Client: The target is a STAS/SEC14 domain-containing protein from a Desulfobacteraceae bacterium.

Target sequence: MPILFTVNKDKGYFIARYVGTITEEDVLRENALFLSSGEWHPGLNALIDLREADLSAAQNSVIKRVAQYFETVLRANHANSVKTAIYAPADFPYAIARIYEVMTEQSPQTVQVYREISEAKTWLEDHLESPE

Starting binder: MESLKELKEEFVKELVKVLLNYDIETEEDFKKRKRKLREIYEKFKKKFEEFGVEVRLRIVAKPNPDGSYEVYFVIEFKKLKKKKQ

The predicted pose of the binder on its target:
Amino acid sequence: MPILFTVNKDKGYFIARYVGTITEEDVLRENALFLSSGEWHPGLNALIDLREADLSAAQNSVIKRVAQYFETVLRANHANSVKTAIYAPADFPYAIARIYEVMTEQSPQTVQVYREISEAKTWLEDHLESPE
Amino acid sequence: MESLKELKEEFVKELVKVLLNYDIETEEDFKKRKRKLREIYEKFKKKFEEFGVEVRLRIVAKPNPDGSYEVYFVIEFKKLKKKKQ
């Protein structure tokens, strides 16, 4: 599986770890399965872990489609405020994550991109939106 | 015999195939796509009912400035309120 999902119920977020070469079909299929699995609910925040992801095939159109897909699911489930932390230690995945952040500015999610996973987890576990 | 997990995976695979070719949509293309999604939904709905599961499919169309549409779906699986024995 190119995307490994783990739900951390105690901390109120799920982790999606992207591994290997990532295609548009993989992202759409795996996210559709997770978001309908009964393990997801609209109150969960998200940690996207790109440390082992090969995003060399990513295009702006694919990133837009993925962003719009998650927004559609959030709105259909009446999500009001969702934090999405993207852990991207390498430069190219970081750039892709920043494009995603821009494409989601009008969605019911707040996206922050981190090069250090501990900072991402700290932000997700903070109920106050004071930190930048 | 096909498991519930395998049935869900096949259902989603069929729906995603419909999505992958829809960068630009006219009203006629949307009608054709809606028909394909309805056919997939009805085929799988009966199979899910045999597992005691209700499936719901919501289709969301988002217009683009150039007059095309992006089409998305939201899937929900629920246990049937009365289990068939």
């Amino acid at each position: 599986m190119p995307i490994l999902f783990t739900v951390n119920k105690d901390k109120g977020y799920f982790i999606a770890r992207y591994v290997g070469t990532i295609t548009e079909e993989d992202v759409l299929r795996e996210n559709a399965l997770f978001l309908s699995s009964g393990e997801w609910h609209p109150g969960l925040n998200a940690l996207i872990d790109l440390r082992e992801a090969d995003l060399s095939a990513a295009q702006n159109s694919v990133i837009k489609r993925v962003a719009q897909y998650f927004e559609t699911v959030l709105r259909a489930n009446h999500a009001n405020s969702v934090k999405t932390a993207i852990y991207a230690p390498a430069d190219f995945p970081y750039a892709i994550a920043r494009i995603y952040e821009v494409m989601t500015e009008q969605s019911p999610q707040t996206v922050q991109v981190y090069r250090e996973i501990s900072e991402a987890k700290t932000w997700l576990e903070d109920h106050l939106e004071s930190p930048e | 015999m096909e498991s519930l997990k395998e049935l869900k995976e096949e259902f989603v695979k069929e729906l995603v195939k419909v999505l992958l070719n829809y960068d630009i949509e006219t009203e006629e293309d949307f009608k054709k796509r809606k028909r394909k999604l309805r056919e997939i939904y009805e085929k799988f709905k009966k199979k899910f009912e045999e597992f005691g599961v209700e499936v719901r499919l919501r289709i969301v169309a988002k217009p683009n400035p150039d007059g095309s549409y992006e089409v998305y779906f939201v899937i929900e699986f629920k246990k049937l309120k009365k289990k068939k024995q």

Consultant: All the structures and binding effects we discuss are computed, not measured.

Client: The first mutant carries N64Q and Y72F. How does it compare with the starting binder?

Consultant: Binder Asn64, on strand 1, grazes target Lys64, while Tyr72, on strand 2, rests against target Gln68, Tyr69 and Thr72. The mutant ranks higher and becomes the reference, the design on which further substitutions are made and judged. Phe72 keeps those contacts and adds target Arg65, and Gln64 now also brushes target Gln68. Binder Lys62 trades a hydrogen bond to target Gln68 for packing against Thr72. Removing the hydroxyl may let the ring settle better, but either substitution could be responsible.

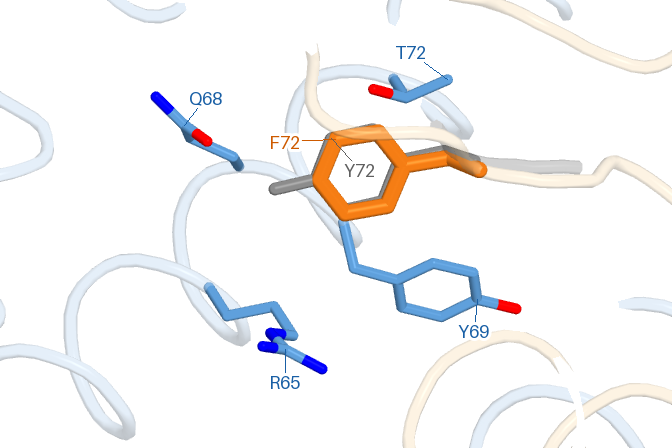
Y72F is shown with the old side chain in gray, the new one in orange, and target Arg65, Gln68, Tyr69 and Thr72 in blue. Throughout, dashed lines are the polar contacts of just the one model drawn; the discussion ignores those that don't recur across predictions.

Client: What about K13E with Q64L?

Consultant: Binder Lys13, on helix 1, has no lasting target contact, and Gln64 lightly touches target Lys64 and Gln68. This pair ranks lower and is dropped. The binder cannot be placed reliably, so there are no new contacts to interpret. Leucine may suit those polar neighbors poorly, though its effect is not separated from that of K13E.

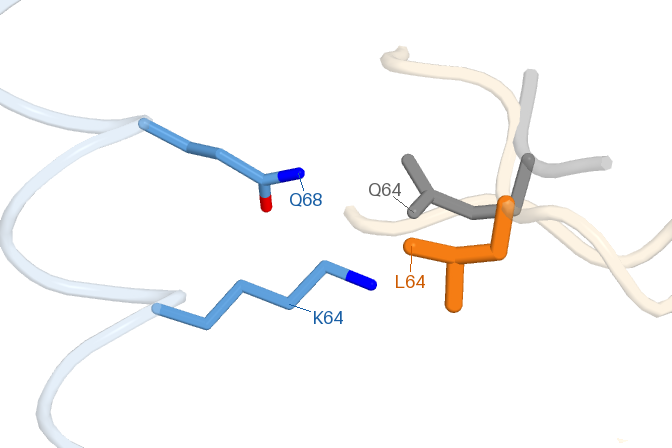
Q64L is shown beside target Lys64 and Gln68.

Client: And F51L alone?

Consultant: Binder Phe51 sits on helix 2, without steady contact with the target. The substitution is computed to be favorable and joins the reference. Leu51 makes no steady contact either, and a backbone hydrogen bond between binder Leu19 and target Arg65 disappears. The contacts do not explain the gain; altered packing within the binder is one possibility.

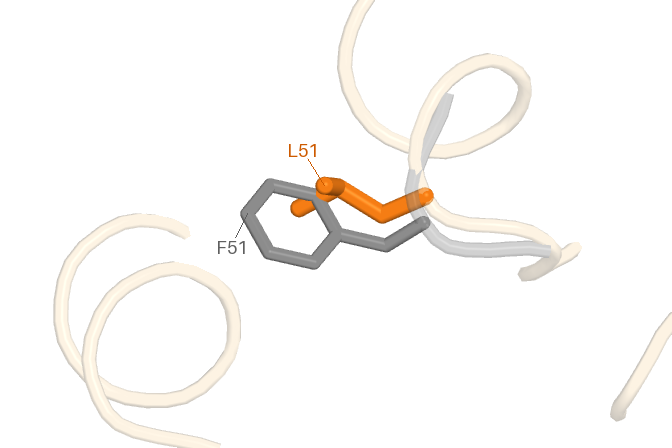
F51L is shown with no target residue near enough to draw.

Client: What does V74Q do?

Consultant: Binder Val74, on strand 2, nestles against target Val73 and Ala76. Glutamine is predicted to destabilize the complex greatly, so valine stays. No trustworthy arrangement of the complex emerges. A longer, polar side chain probably fits badly against these small nonpolar residues, where its amide would have to shed water with little in return.

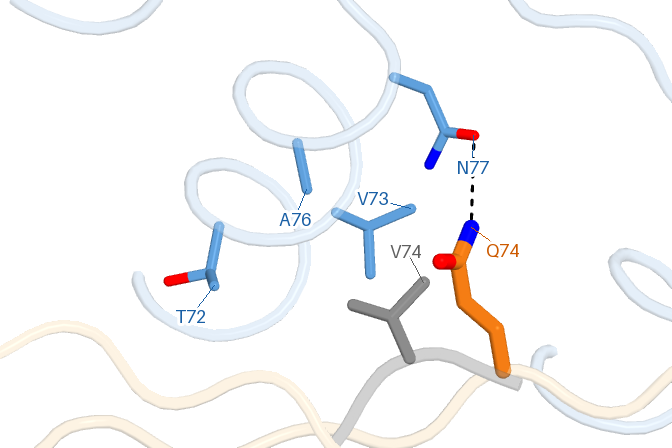
V74Q is shown with target Thr72, Val73, Ala76 and Asn77.

Client: How do E70N and I75V fare together?

Consultant: Both are on binder strand 2, where Glu70 skims target Arg65 and Gln68, and Ile75 lies against target Ser36. The mutant ranks lower, leaving the reference unchanged. Asn70 packs against target Arg65 and hydrogen-bonds to Gln68, but Val75 hardly reaches Ser36. The lost packing may outweigh the new bond, although this pair alone cannot settle that.

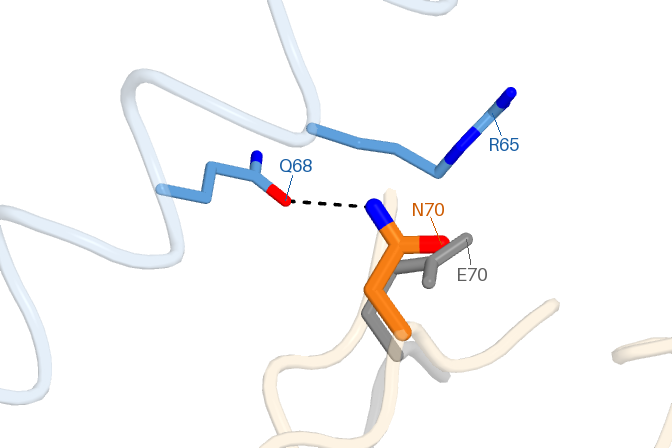
E70N is shown beside target Arg65 and Gln68.

Client: What happens with V60L?

Consultant: Binder Val60, on strand 1, meets target Thr72. Leucine is computed to be strongly unfavorable and is not kept. It still meets Thr72, and binder Leu19 regains its backbone hydrogen bond with target Arg65, but binder Val74 loses its packing against target Ala76. The extra bulk may prop the neighboring strand away from the target.

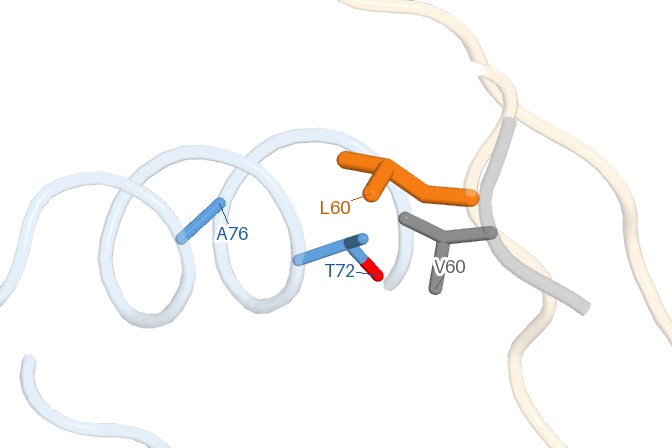
V60L is shown with target Thr72 and Ala76.

Client: And I75V by itself?

Consultant: In the reference, binder Ile75 leans on target Ser36. The mutant ranks far lower, so isoleucine remains. Val75 still packs against Ser36 here, so simple loss of contact is not the explanation. Valine is one carbon smaller and may fill the space less well, whether against the target or within the binder.

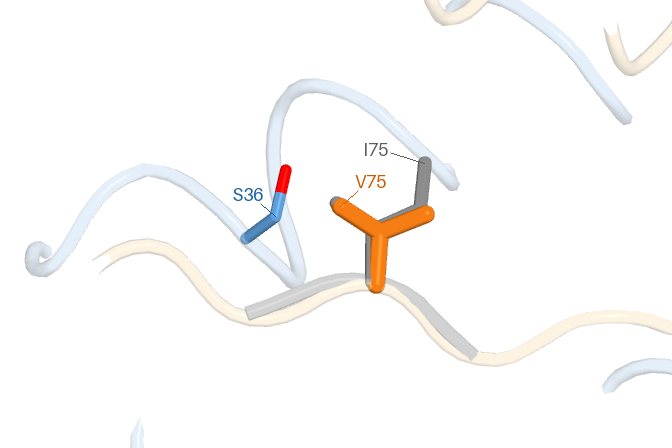
I75V is shown next to target Ser36.

Client: What comes of Y22F with K62F?

Consultant: Binder Tyr22, in a loop, rests on target Arg65. Binder Lys62, on strand 1, forms a salt bridge with target Glu71, packs against Thr72 and lies near the similarly charged Arg75. The pair is predicted to destabilize the complex severely and is discarded. Phe22 has no steady target contact, while Phe62 touches target Gln68 and Glu71 but cannot form a salt bridge. Either loss could matter.

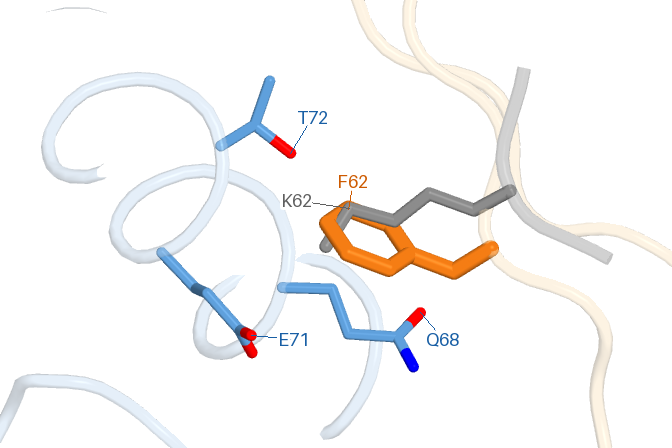
K62F is shown with target Gln68, Glu71 and Thr72.

Client: What if the only substitution is Y22G?

Consultant: This removes the binder ring that lies against target Arg65. It ranks far lower, and Tyr22 is retained. Gly22 makes no lasting contact with the target. The tyrosine therefore seems important in its own right, perhaps for its packing against arginine, though glycine may also loosen the loop.

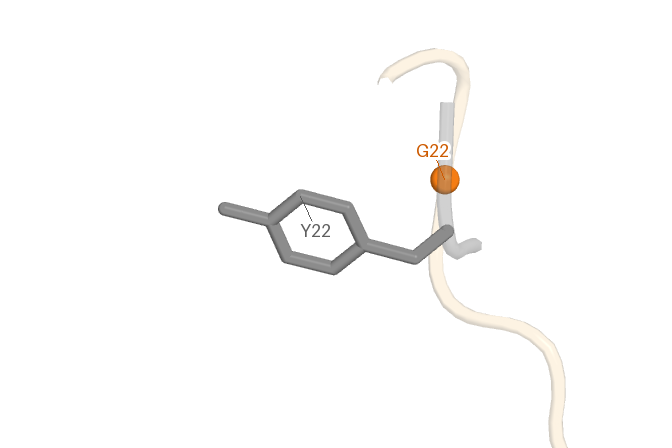
Y22G is shown with the old binder laid onto the new pose and no target residue close enough to draw.

Client: How about K13D and L19A?

Consultant: In the current reference, binder Lys13 just brushes target Glu25, and binder Leu19 does the same to target Arg65. The pair is predicted to stabilize the complex, and both substitutions carry forward. Asp13 sits near the like charge of Glu25, Ala19 has no steady target contact, and packing against Arg65 passes from binder Phe72 to Glu70. These contacts offer no clear explanation, since neighboring acids should repel, and neither substitution can take the credit alone.

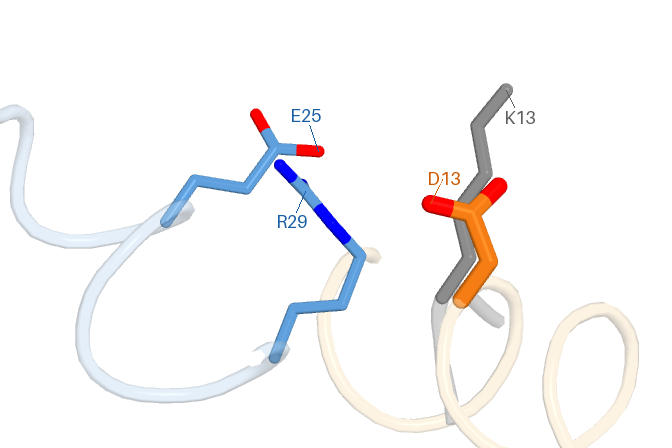
K13D is shown beside target Glu25 and Arg29.

Client: What do D13M and F73W do to that reference?

Consultant: Binder Asp13 is close to target Glu25, and binder Phe73, on strand 2, covers target Ala32. The combination is computed to be highly unfavorable and is set aside. Its position on the target is uncertain. Tryptophan may be too large for the space at Ala32, but methionine could contribute too.

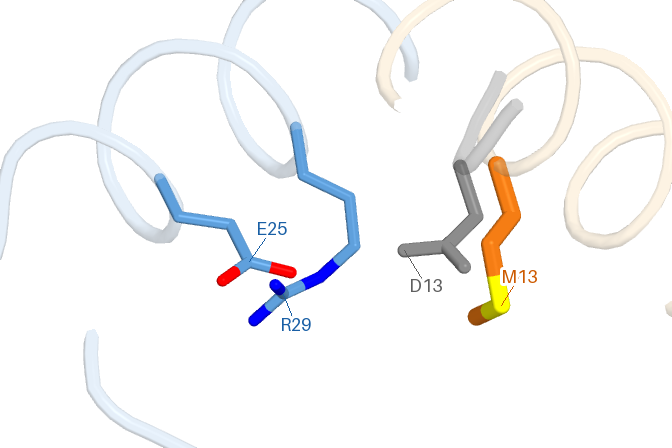
D13M is shown with target Glu25 and Arg29.

Client: And E70D with F73L?

Consultant: Binder Glu70 lies along target Arg65, with binder Phe73 against target Ala32. This mutant ranks far lower, so the reference holds. No dependable binding arrangement is predicted. Aspartate shortens one side chain and leucine removes the other's aromatic face, so either might sacrifice packing.

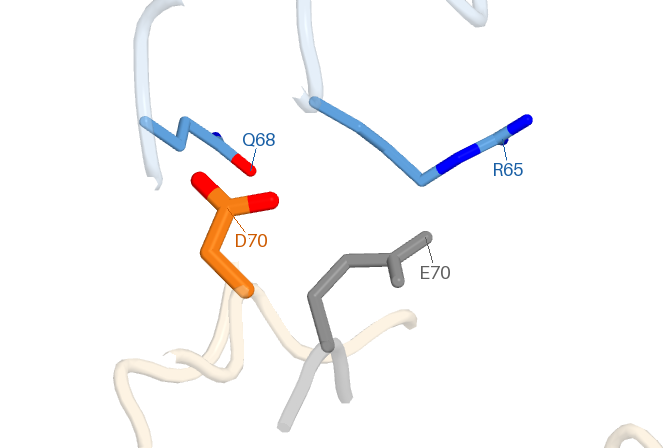
E70D is shown near target Arg65 and Gln68, with the mutant laid onto the earlier design's pose.

Client: What is predicted for E9K with D13S?

Consultant: On binder helix 1, Glu9 packs against target Leu33 and Asp13 neighbors target Glu25. The pair is predicted to destabilize the complex greatly and is not adopted. Lys9 only grazes Leu33, and Ser13 only grazes target Arg29. Target Arg65 gains a salt bridge with binder Glu70 and packing from binder Phe72, yet these do not compensate. Looser seating of helix 1 is a plausible cause.

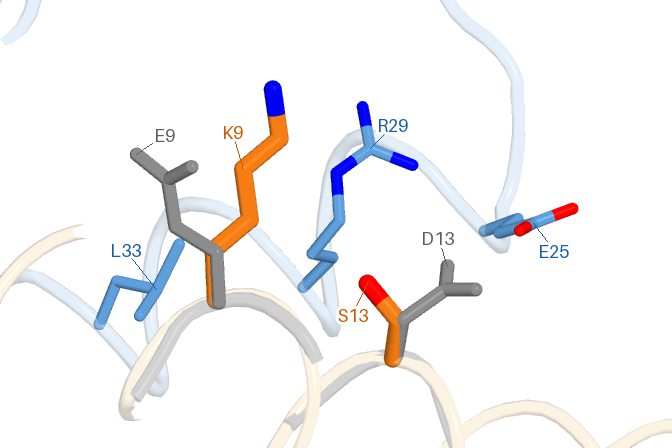
D13S and E9K are shown with target Glu25, Arg29 and Leu33.

Client: How does E70N do alone?

Consultant: Binder Glu70 packs against target Arg65. The mutant ranks higher and becomes the reference. Asn70 preserves that packing and adds a hydrogen bond to target Gln68, probably because its amide, which can both donate and accept, pairs well with glutamine. This suggests that I75V was the liability when the two were combined earlier, although the reference has changed since.

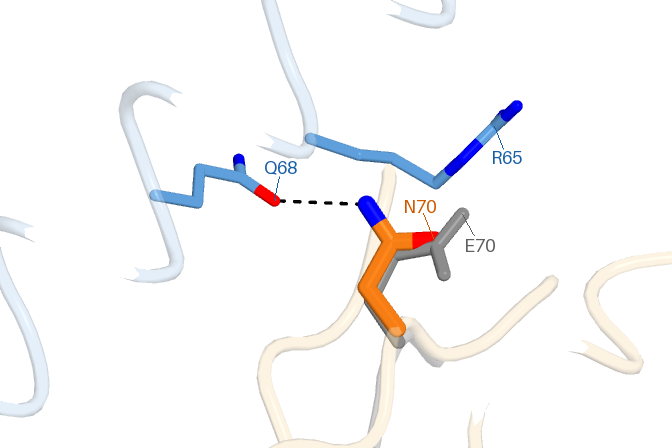
E70N is shown with target Arg65 and Gln68.

Client: What about E39D together with V74Q?

Consultant: Binder Glu39, on helix 2, has no steady target partner, while Val74 contacts target Val73 and Ala76. The mutant is computed to be very unfavorable, and neither substitution is kept. Asp39 also lacks a partner. Gln74 hydrogen-bonds to target Asn77, but binder Lys62 loses the packing with target Gln68 and the hydrogen bond to Thr72 that it has in the reference. Given its earlier result alone, V74Q is the likelier cause.

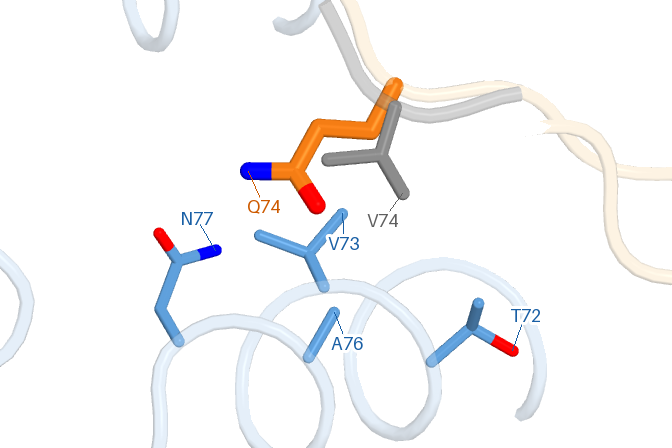
V74Q is shown among target Thr72, Val73, Ala76 and Asn77.

Client: And V55P?

Consultant: Binder Val55 lies on strand 1 and makes no sustained target contact. The mutant ranks about the same, so the reference keeps valine. Pro55 does not engage the target either. Proline often disrupts strands, but this position appears to tolerate it.

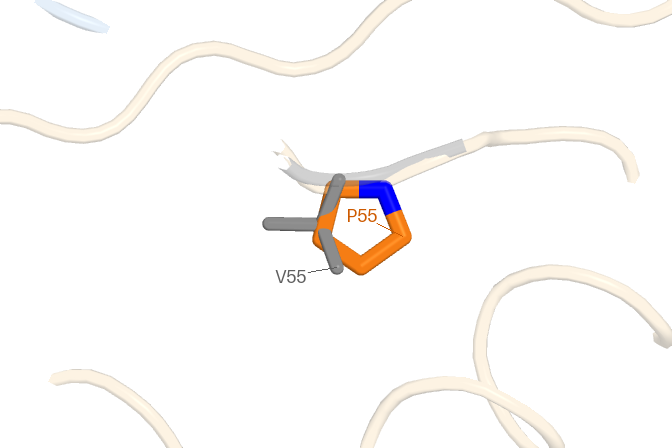
V55P is shown with no target residue within drawing distance.

Client: What happens when V74Q and I75V are combined?

Consultant: Binder Val74 sits against target Val73 and Ala76, and binder Ile75 against target Ser36. The pair ranks far lower and is rejected. Gln74 hydrogen-bonds to target Asn77, Val75 scarcely meets Ser36, and binder Lys62 again loses its packing with target Gln68 and its bond to Thr72. Each substitution is unfavorable alone, so both probably impair the fit of strand 2.

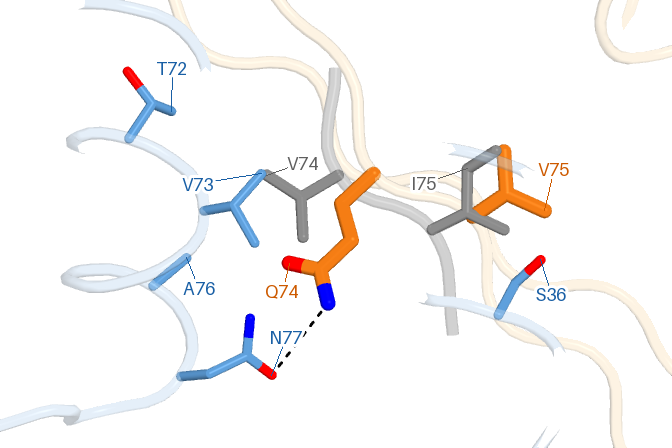
V74Q and I75V are shown with target Ser36, Thr72, Val73, Ala76 and Asn77.

Client: And I40V with V74Q?

Consultant: Binder Ile40, on helix 2, has no regular target contact, whereas Val74 packs against target Val73 and Ala76. This mutant is predicted to destabilize the complex strongly, and the reference stands. Val40 gains no contact, and Gln74 bonds to target Asn77. Binder Lys62 loses the same interactions as before, and binder Val16 no longer packs against target Glu25. The new hydrogen bond seems a poor exchange for valine's compact nonpolar fit.

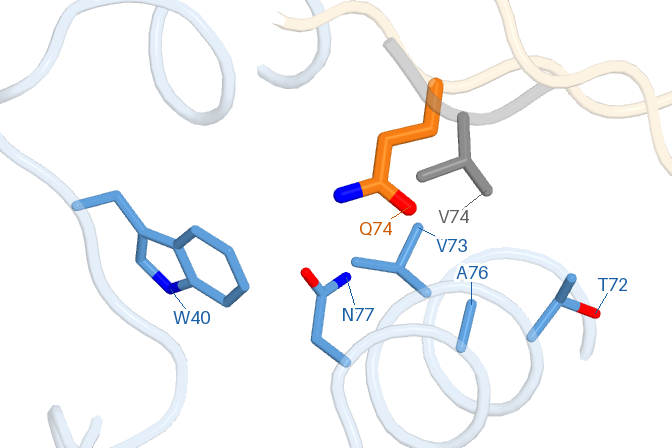
V74Q is shown with target Trp40, Thr72, Val73, Ala76 and Asn77.

Client: How does E9D with F77M compare?

Consultant: Binder Glu9 rests against target Leu33, and binder Phe77, on strand 2, against target Ser36. The pair is computed to be strongly unfavorable and is dropped. The complex cannot be modelled with confidence. A shorter reach at position 9 or the missing ring at 77 could be responsible.

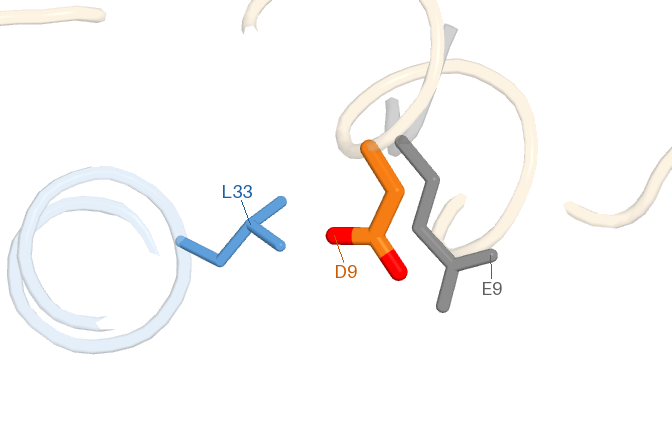
E9D is shown beside target Leu33, with the mutant laid onto the earlier design's pose.

Client: Which design comes out best overall?

Consultant: The one carrying K13D, L19A, F51L, N64Q, E70N and Y72F. It ranks far higher than the starting binder, and its interface is predicted with confidence.

Final binder: MESLKELKEEFVDELVKVALNYDIETEEDFKKRKRKLREIYEKFKKKFEELGVEVRLRIVAKPQPDGSYNVFFVIEFKKLKKKKQ

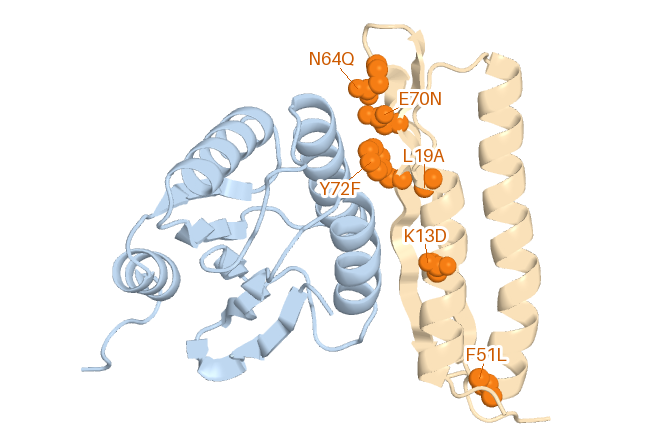
The whole final complex is shown with the target in pale blue, the binder in pale orange and the side chains that differ from the start as orange spheres.

Client: So what does this target want from a binder?

Consultant: The predictions favor closely fitted nonpolar side chains on the binder's strands, laid against the target's helices. Binder Val60 meets target Thr72, binder Val74 meets target Val73 and Ala76, and binder Ile75 meets target Ser36. Single substitutions give the clearest warnings here: avoid the larger leucine at 60, the polar glutamine at 74 and the smaller valine at 75. Phenylalanines extend this surface, with 72 against target Gln68, Tyr69 and Thr72, 73 against Ala32, and 77 against Ser36, though the evidence for them comes only from paired substitutions.

Beside that patch, the favored side chains are polar. Binder Asn70 hydrogen-bonds to target Gln68 and is favorable as a single substitution. Binder Gln64 hydrogen-bonds to target Lys64 and Gln68, and binder Lys62 pairs with target Glu71, but neither is tested alone. In the loop, the predictions favor keeping tyrosine at 22 against target Arg65.

On helix 1, binder Glu9, Val12, Val16 and Leu20 cover target Glu24, Glu25, Leu28, Arg29 and Leu33. Both double mutants that replace Glu9 rank far lower, while the other three positions are never varied. Overall, the predictions favor adding polar contacts where the existing packing survives, and disfavor gaining a hydrogen bond or salt bridge at its expense.